Fitting a nanobody to ribosomal protein uS19

The chemical problem at this site on small ribosomal subunit protein uS19 is that greasy and charged side chains lie close together. Leucines and valines offer a surface to bury, but nearby acidic and basic groups are costly to take out of water unless they find partners. A binder has to deal with both. All structures and binding outcomes here come from computation, not measurement.

Target sequence: MSRSVSKGPFVDLHLVNKVLSARQNNDKKPIKTWSRRSTILPDFIGLTISVHNGRQHVPVFVTENMVGHKLGEFSHTRTFKGHAGDKKAAGSKR

Starting nanobody: DVQLQASGGGSVQAGGSLRLSCVASQNISGFHIMGWYRQVPGSQRERVALIVLRRTDYAGSVEGRFTISRDNAKNSIYLQMNNLKPEDSAVYYCRALPGGDYWGQGTQVTVSS

Backbone model:
Amino acid sequence: MSRSVSKGPFVDLHLVNKVLSARQNNDKKPIKTWSRRSTILPDFIGLTISVHNGRQHVPVFVTENMVGHKLGEFSHTRTFKGHAGDKKAAGSKR
Amino acid sequence: DVQLQASGGGSVQAGGSLRLSCVASQNISGFHIMGWYRQVPGSQRERVALIVLRRTDYAGSVEGRFTISRDNAKNSIYLQMNNLKPEDSAVYYCRALPGGDYWGQGTQVTVSS
Repeated sequence: MSRSVSKGPFVDLHLVNKVLSARQNNDKKPIKTWSRRSTILPDFIGLTISVHNGRQHVPVFVTENMVGHKLGEFSHTRTFKGHAGDKKAAGSKR
Repeated sequence: DVQLQASGGGSVQAGGSLRLSCVASQNISGFHIMGWYRQVPGSQRERVALIVLRRTDYAGSVEGRFTISRDNAKNSIYLQMNNLKPEDSAVYYCRALPGGDYWGQGTQVTVSS
């Protein structure tokens, strides 16, 4: 209790301003943002938010089950773990 | 759905004060983004003041004169408008976005010189 504690969700104001403008103008274009740290609010449901992953903007269509998560969770940083298709063909038989 | 009812407008001389109220049809303690906008005939609605979570933001033209606040116990959002100017004359609308985009019906503010 004696030090600063993160208390609930955070959202960047610049992202909020883009959301508000898009809703007011009925603008369906994806909203570009670098704000990976912003929490997905219920206010964002139905929007497509293109979230930068350090290399490119990844479109994220916001659904109800995403609320409370951070935008960056749905815009993965690029990671090479090998070719998943190759492994699936070799290992997925049942 | 959320219904918003704006009130408190009226006529006032320049330098005067008004307090606008916006009452929501349901509990606002979970509302994250709320605000006040204004519109003069022939123009788009312009943002005046916002509450985003625990932060407030103001249009430059009203900063230092207007204060947005909320009272969760009364399901209400307020706009205290001080040192009013004729340029502040407009219809004022409250807005809230809890899972949708909801607007009040507006309240007229008229500031005479």

Residues are numbered sequentially along each chain, without an antibody scheme. Each step makes one or two swaps in the template, meaning the best design so far, and is compared with it.

The first step is R55V in CDR2, where the binder's Arg55 rests against target Leu13. The variant is predicted to bind more weakly. Val55 only grazes target Arg3, probably because it is too short to reach the surface that arginine's long carbon chain covers.

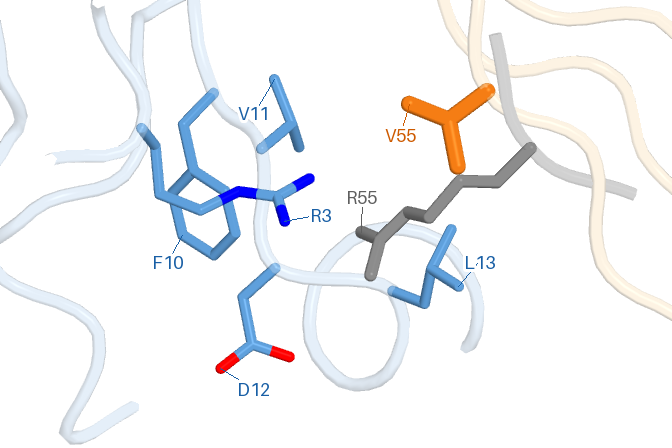
R55V near target Arg3, Phe10 and Leu13, with the old side chain gray, the new one orange and target residues blue. Only one of the repeated predictions is pictured each time, with dashes for its possible hydrogen bonds; only those that persist from model to model count as bonds in the text.

Next comes L50D+G99M. Leu50 in CDR2 lies against target Leu20, while Gly99 in CDR3 brushes target Pro42 and Asp43. This pair is predicted to bind much more weakly. Met99 settles against target Pro42 and Ile45, but Asp50 has no lasting contact. Putting a charge beside a leucine is the likely cost, although the two swaps are not tested separately.

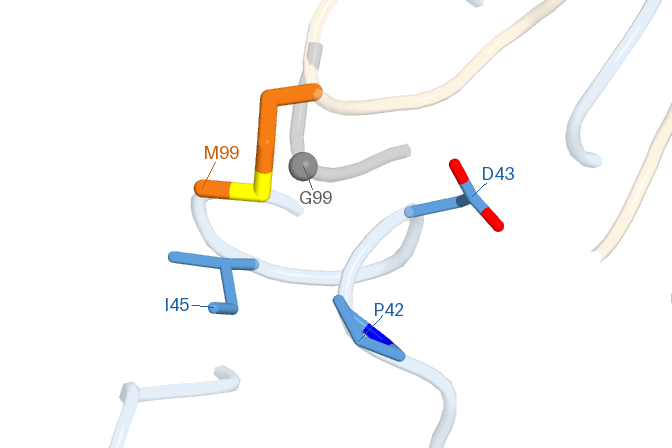
G99M with target Pro42, Asp43 and Ile45.

L97F changes a CDR3 leucine that touches both Leu20 and Asp43 on the target. The result is predicted to bind more weakly. Phe97 keeps the aspartate contact and loses the leucine, which suggests that a rigid, flat ring fits this space less well than a branched chain.

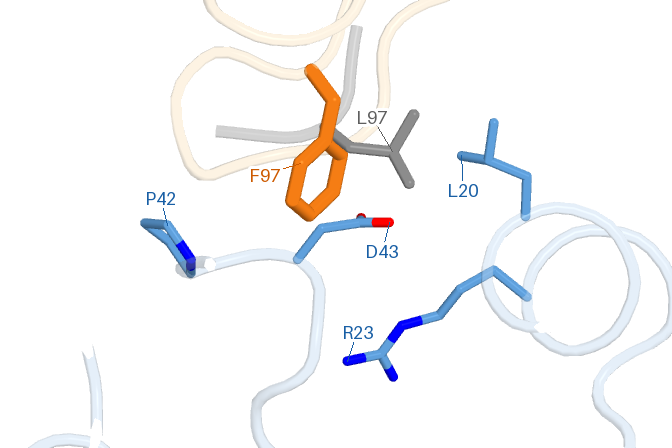
L97F among target Leu20, Arg23, Pro42 and Asp43.

L97H puts a polar ring in that same spot between target Leu20 and Asp43. It too is predicted to bind more weakly. His97 keeps both contacts and even hydrogen bonds to the aspartate, so the contacts alone don't explain the result. Possibly the bond fails to repay the cost of stripping water from histidine.

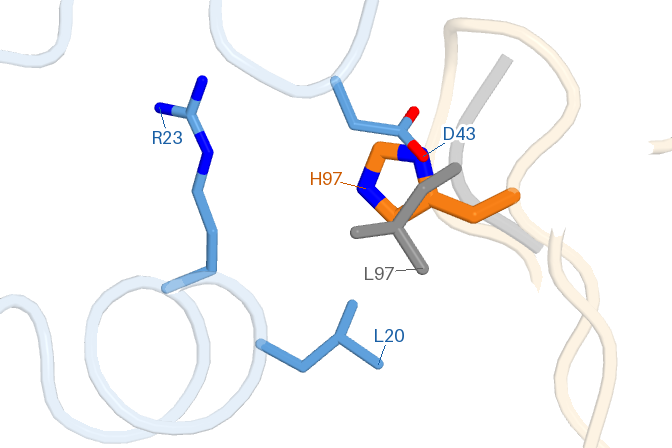
L97H with target Leu20, Arg23 and Asp43.

L53V shortens a CDR2 leucine lying across the target's loop residues Pro9, Phe10 and Val11. Predicted binding is essentially unchanged, and the template keeps leucine. Val53 holds on to the proline alone, so the other loop contacts appear to contribute little.

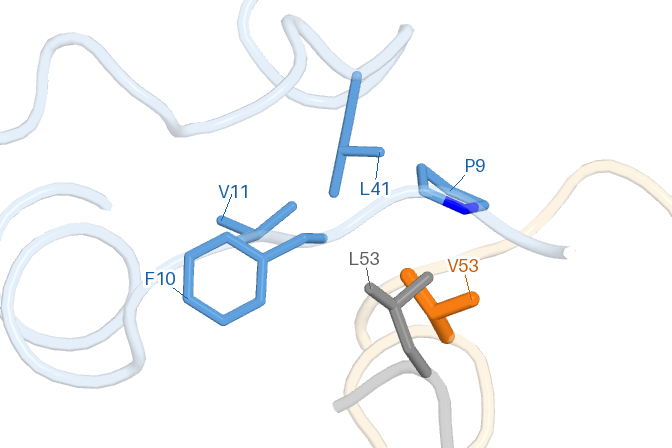
L53V beside target Pro9, Phe10, Val11 and Leu41.

D101S replaces the CDR3 aspartate that sits against target Arg23. The serine version is predicted to bind more weakly. Ser101 finds no consistent partner, and the swap plausibly gives up both direct contact and a helpful negative charge near the arginine.

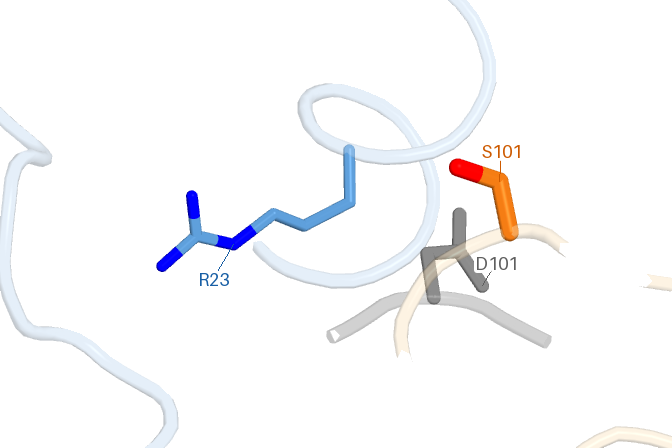
D101S and target Arg23, with the old binder laid onto the new pose.

I33L+L53Q involves both CDR1 and CDR2. The binder's Ile33 nestles among target Val16, Leu20, Leu41 and Asp43, and its Leu53 covers target Pro9 through Val11. The combination is predicted to bind far more weakly. Leu33 loses target Leu20 but gains a backbone hydrogen bond to Asp43, Gln53 meets target Pro9 and Leu41, and the binder's Leu97 picks up target Arg23. Isoleucine's branching may be what reaches Leu20, though a polar glutamine on a greasy surface could also hurt.

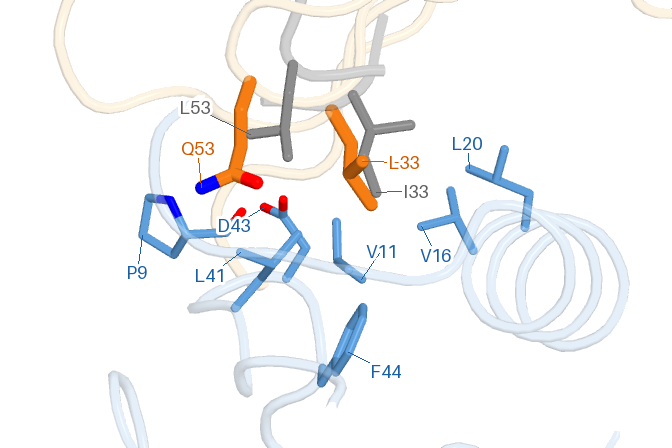
I33L+L53Q with target Pro9, Val16, Leu20, Leu41 and Asp43.

F31A+L97A trims Phe31 in CDR1, which has no persistent target contact, and Leu97, which spans target Leu20 and Asp43. This design is predicted to bind more weakly. Ala31 stays out of contact, and Ala97 merely skims the aspartate. Lost packing at 97 is the simplest reading, but an effect of Phe31 on loop shape can't be excluded.

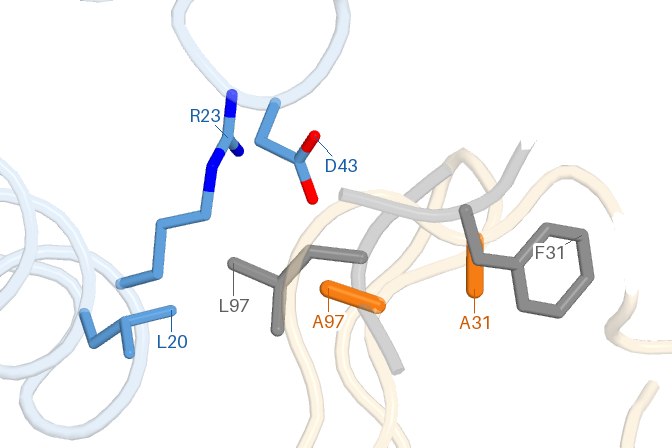
F31A+L97A with target Leu20, Arg23 and Asp43.

L53Y+G99V enlarges the leucine on target Pro9, Phe10 and Val11, along with the glycine that brushes target Pro42 and Asp43. The variant is predicted to bind more weakly. Tyr53 lies against target Gly8, Pro9 and Leu41, Val99 makes no firmer contact than glycine, and the binder's His32 loses target Leu41. The tyrosine may be displacing a neighbor, or valine may strain CDR3.

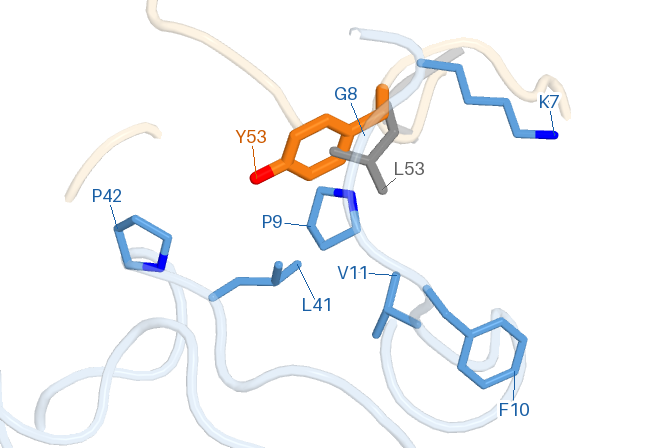
L53Y near target Gly8, Pro9, Phe10 and Leu41.

In I33Y+V52M, the old residues share a partner: Ile33 contacts target Val16, Leu20, Leu41 and Asp43, while Val52 in CDR2 contacts target Leu13 and Val16. The pair is predicted to bind much more weakly. No reliable bound arrangement emerges, so there are no new contacts to interpret. One guess is that tyrosine is too large for the space around position 33.

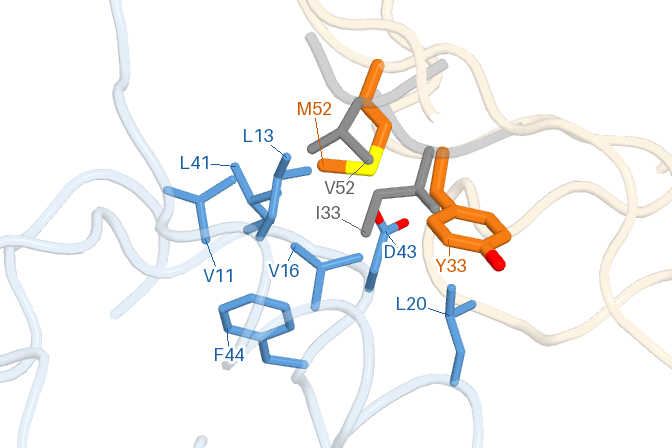
I33Y+V52M laid onto the earlier design's pose, with target Leu13, Val16, Leu20 and Leu41.

L53A+G99W shrinks the side chain covering target Pro9 through Val11 and puts tryptophan where glycine skirts target Pro42 and Asp43. This one is also predicted to bind far more weakly, and its placement on the target is uncertain. Lost loop packing, crowding by tryptophan or both could be responsible.

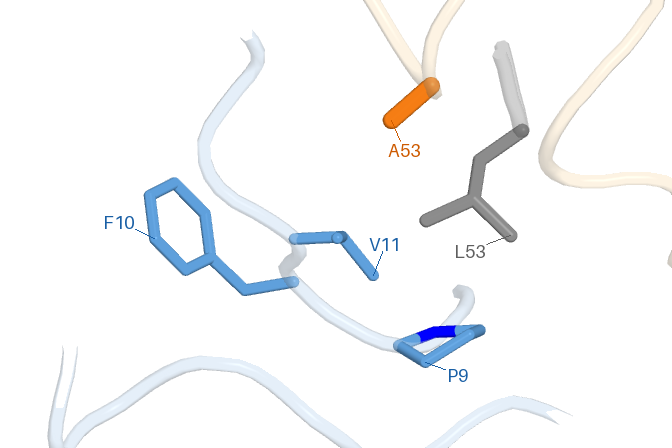
L53A with target Pro9, Phe10 and Val11.

V52Y, still made on the starting sequence, replaces the valine touching target Leu13 and Val16. It is predicted to bind more tightly and becomes the template. Tyr52 keeps both partners, and contacts appear elsewhere: binder Ile33 forms a backbone hydrogen bond to target Asp43, Leu53 reaches target Leu41, and Leu97 reaches target Arg23. The broad ring seems to cover the hydrophobic helix face while seating the whole nanobody a little differently.

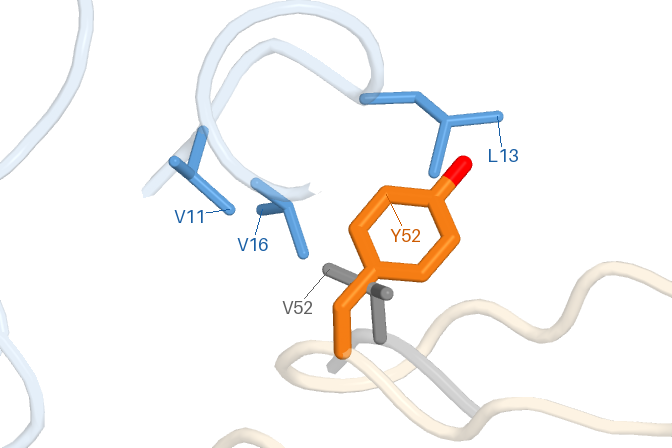
V52Y against target Val11, Leu13 and Val16.

L97I+G99R follows in CDR3. In this template Leu97 touches target Leu20, Arg23 and Asp43, and Gly99 has no stable contact. The double swap is predicted to bind more tightly, and both changes join Tyr52 in the template. Ile97 retains those partners and adds a backbone hydrogen bond to target Arg23, while Arg99 forms a salt bridge with target Glu64. Preserving aliphatic packing while reaching an opposite charge makes chemical sense, but neither swap can be credited alone.

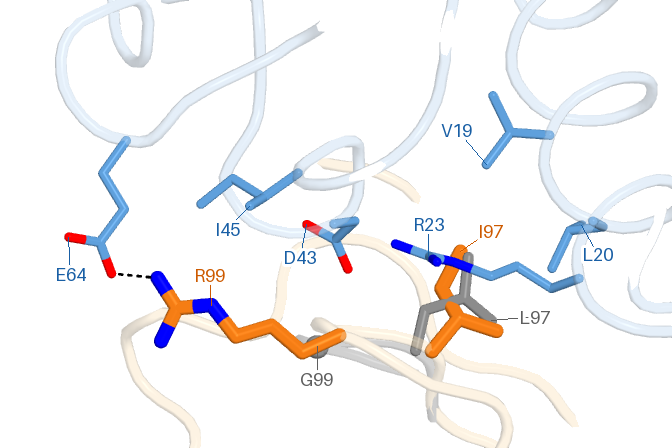
L97I+G99R with target Leu20, Arg23, Asp43 and Glu64.

D57P+D101E alters two binder aspartates, Asp57 in CDR2 against target Leu13 and Asp101 against target Arg23. The result is predicted to bind much more weakly. Pro57 still meets the leucine, whereas Glu101 leaves the arginine to lie on target Gln24 and hydrogen bond to its backbone. The longer acid may overshoot its partner, and proline may also distort CDR2.

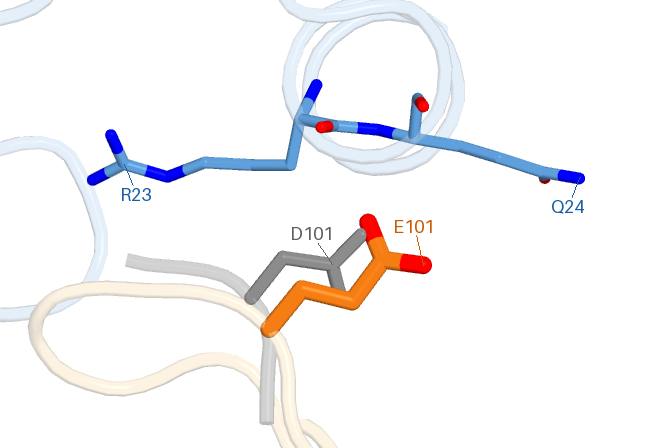
D101E beside target Arg23 and Gln24.

I33L+R99N changes the isoleucine set among target Val16, Leu20, Leu41 and Asp43, plus the arginine paired with target Glu64. This variant is predicted to bind far more weakly. Leu33 again loses target Leu20 while keeping its other contacts. Asn99 gives up the salt bridge and only grazes target Pro42 and Ile45, and the backbone bond from Ile97 to target Arg23 disappears. Poorer shape fit and lost charge pairing may both contribute.

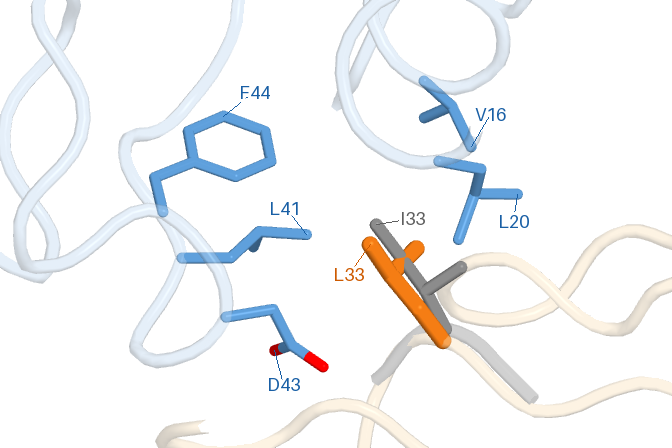
I33L among target Val16, Leu20, Leu41, Asp43 and Phe44.

R95K+D101Q acts on both ends of CDR3. Arg95 lies on target Leu20 and hydrogen bonds to its backbone, and Asp101 contacts target Arg23. The pair is predicted to bind much more weakly. Both new residues just brush target Gln24. The binder also loses His32's contact with target Leu41, Ile97's backbone bond to target Arg23 and Arg99's salt bridge. Such widespread losses suggest that one or both original residues help position the loop, and that lysine's charge may not substitute for arginine's reach and bonding geometry.

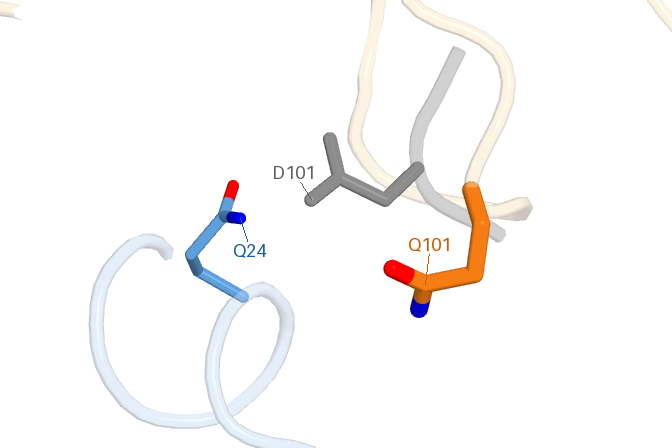
D101Q and target Gln24, with the old binder laid onto the new pose.

F31K puts a positive charge in place of a phenylalanine that now lightly touches target Asp43. It is predicted to bind about as tightly as the template, which stays as it is. Lys31 rests on target Pro42 and forms no salt bridge. The binder's His32 trades its contact with target Leu41 and backbone bond to Asp43 for packing and a different hydrogen bond on that aspartate, while Ile97 loses its backbone bond to target Arg23. Gains and losses apparently cancel.

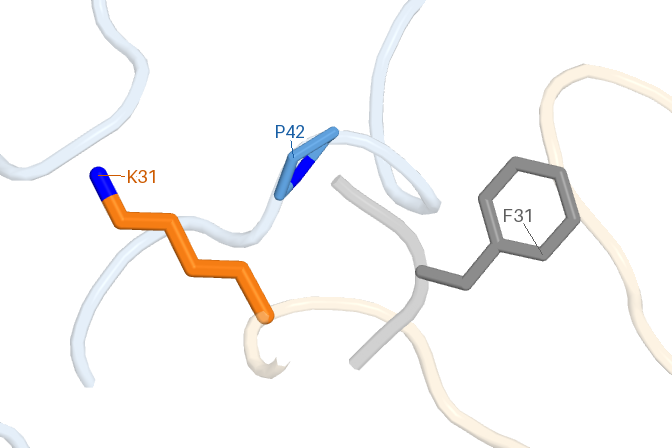
F31K and target Pro42, with the old binder laid onto the new pose.

P98D replaces a CDR3 proline resting on target Asp43. This single swap is predicted to bind far more weakly. Asp98 makes only glancing contact with target Arg23 and Asp43, and neighboring Ile97 loses its backbone bond to that arginine. Likely causes are repulsion between the acids and the loss of proline's stiffening effect on the loop.

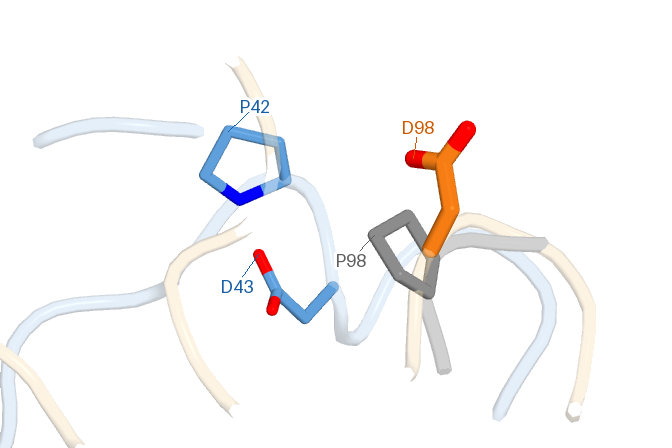
P98D near target Pro42 and Asp43.

G100Y adds a ring to a CDR3 glycine in faint contact with target Arg23. Predicted binding stays about level, and the swap is not carried forward. Tyr100 engages the arginine no more than glycine does, so its bulk probably points toward solvent.

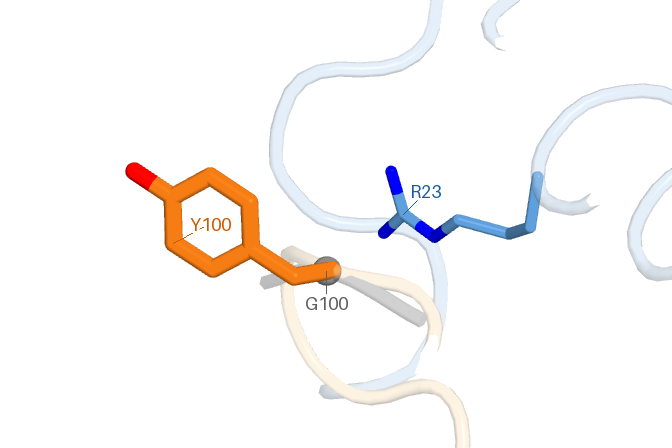
G100Y beside target Arg23.

The best design overall is the starting nanobody with V52Y+L97I+G99R. It is predicted to bind much more tightly than the start, and its interface is modelled with confidence.

Final sequence: DVQLQASGGGSVQAGGSLRLSCVASQNISGFHIMGWYRQVPGSQRERVALIYLRRTDYAGSVEGRFTISRDNAKNSIYLQMNNLKPEDSAVYYCRAIPRGDYWGQGTQVTVSS

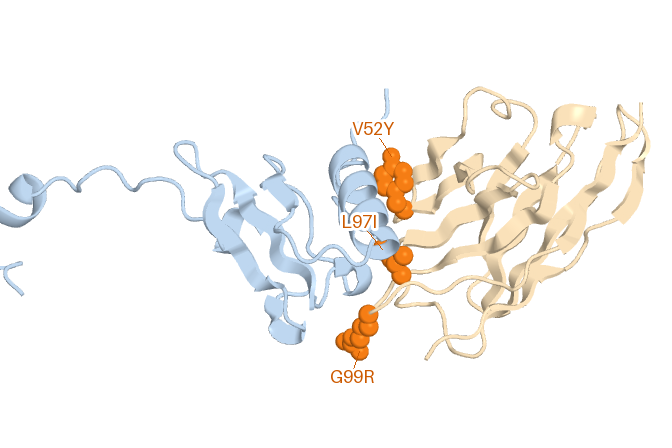
The final complex, with the target pale blue, the binder pale orange and the side chains changed by V52Y+L97I+G99R as orange spheres.

For this target, the predictions favor a close hydrophobic fit over the helix face formed by Leu13, Val16 and Leu20. The binder supplies it with Ile33, Leu50, a tyrosine at 52 and a branched aliphatic residue at 97. Tyr52 is the only gain isolated by a single swap, while the case for Ile33 and Leu50 rests on paired changes. Around that core, the predictions favor charged residues of suitable length: Arg95 bonding to the backbone of target Leu20, Asp101 beside target Arg23, and Arg99 reaching target Glu64. They also favor keeping the binder's Pro98 against target Asp43, and arginine over valine at 55.

On the same evidence, avoid rings at binder position 97, an acid at 98 and serine at 101. The paired swaps add caution about a charge at 50, alanine at 97 and even conservative replacements at 33, 95 and 101. Lysine at 31, valine at 53 and tyrosine at 100 each leave predicted binding about the same, so those positions look like the places with some room to vary.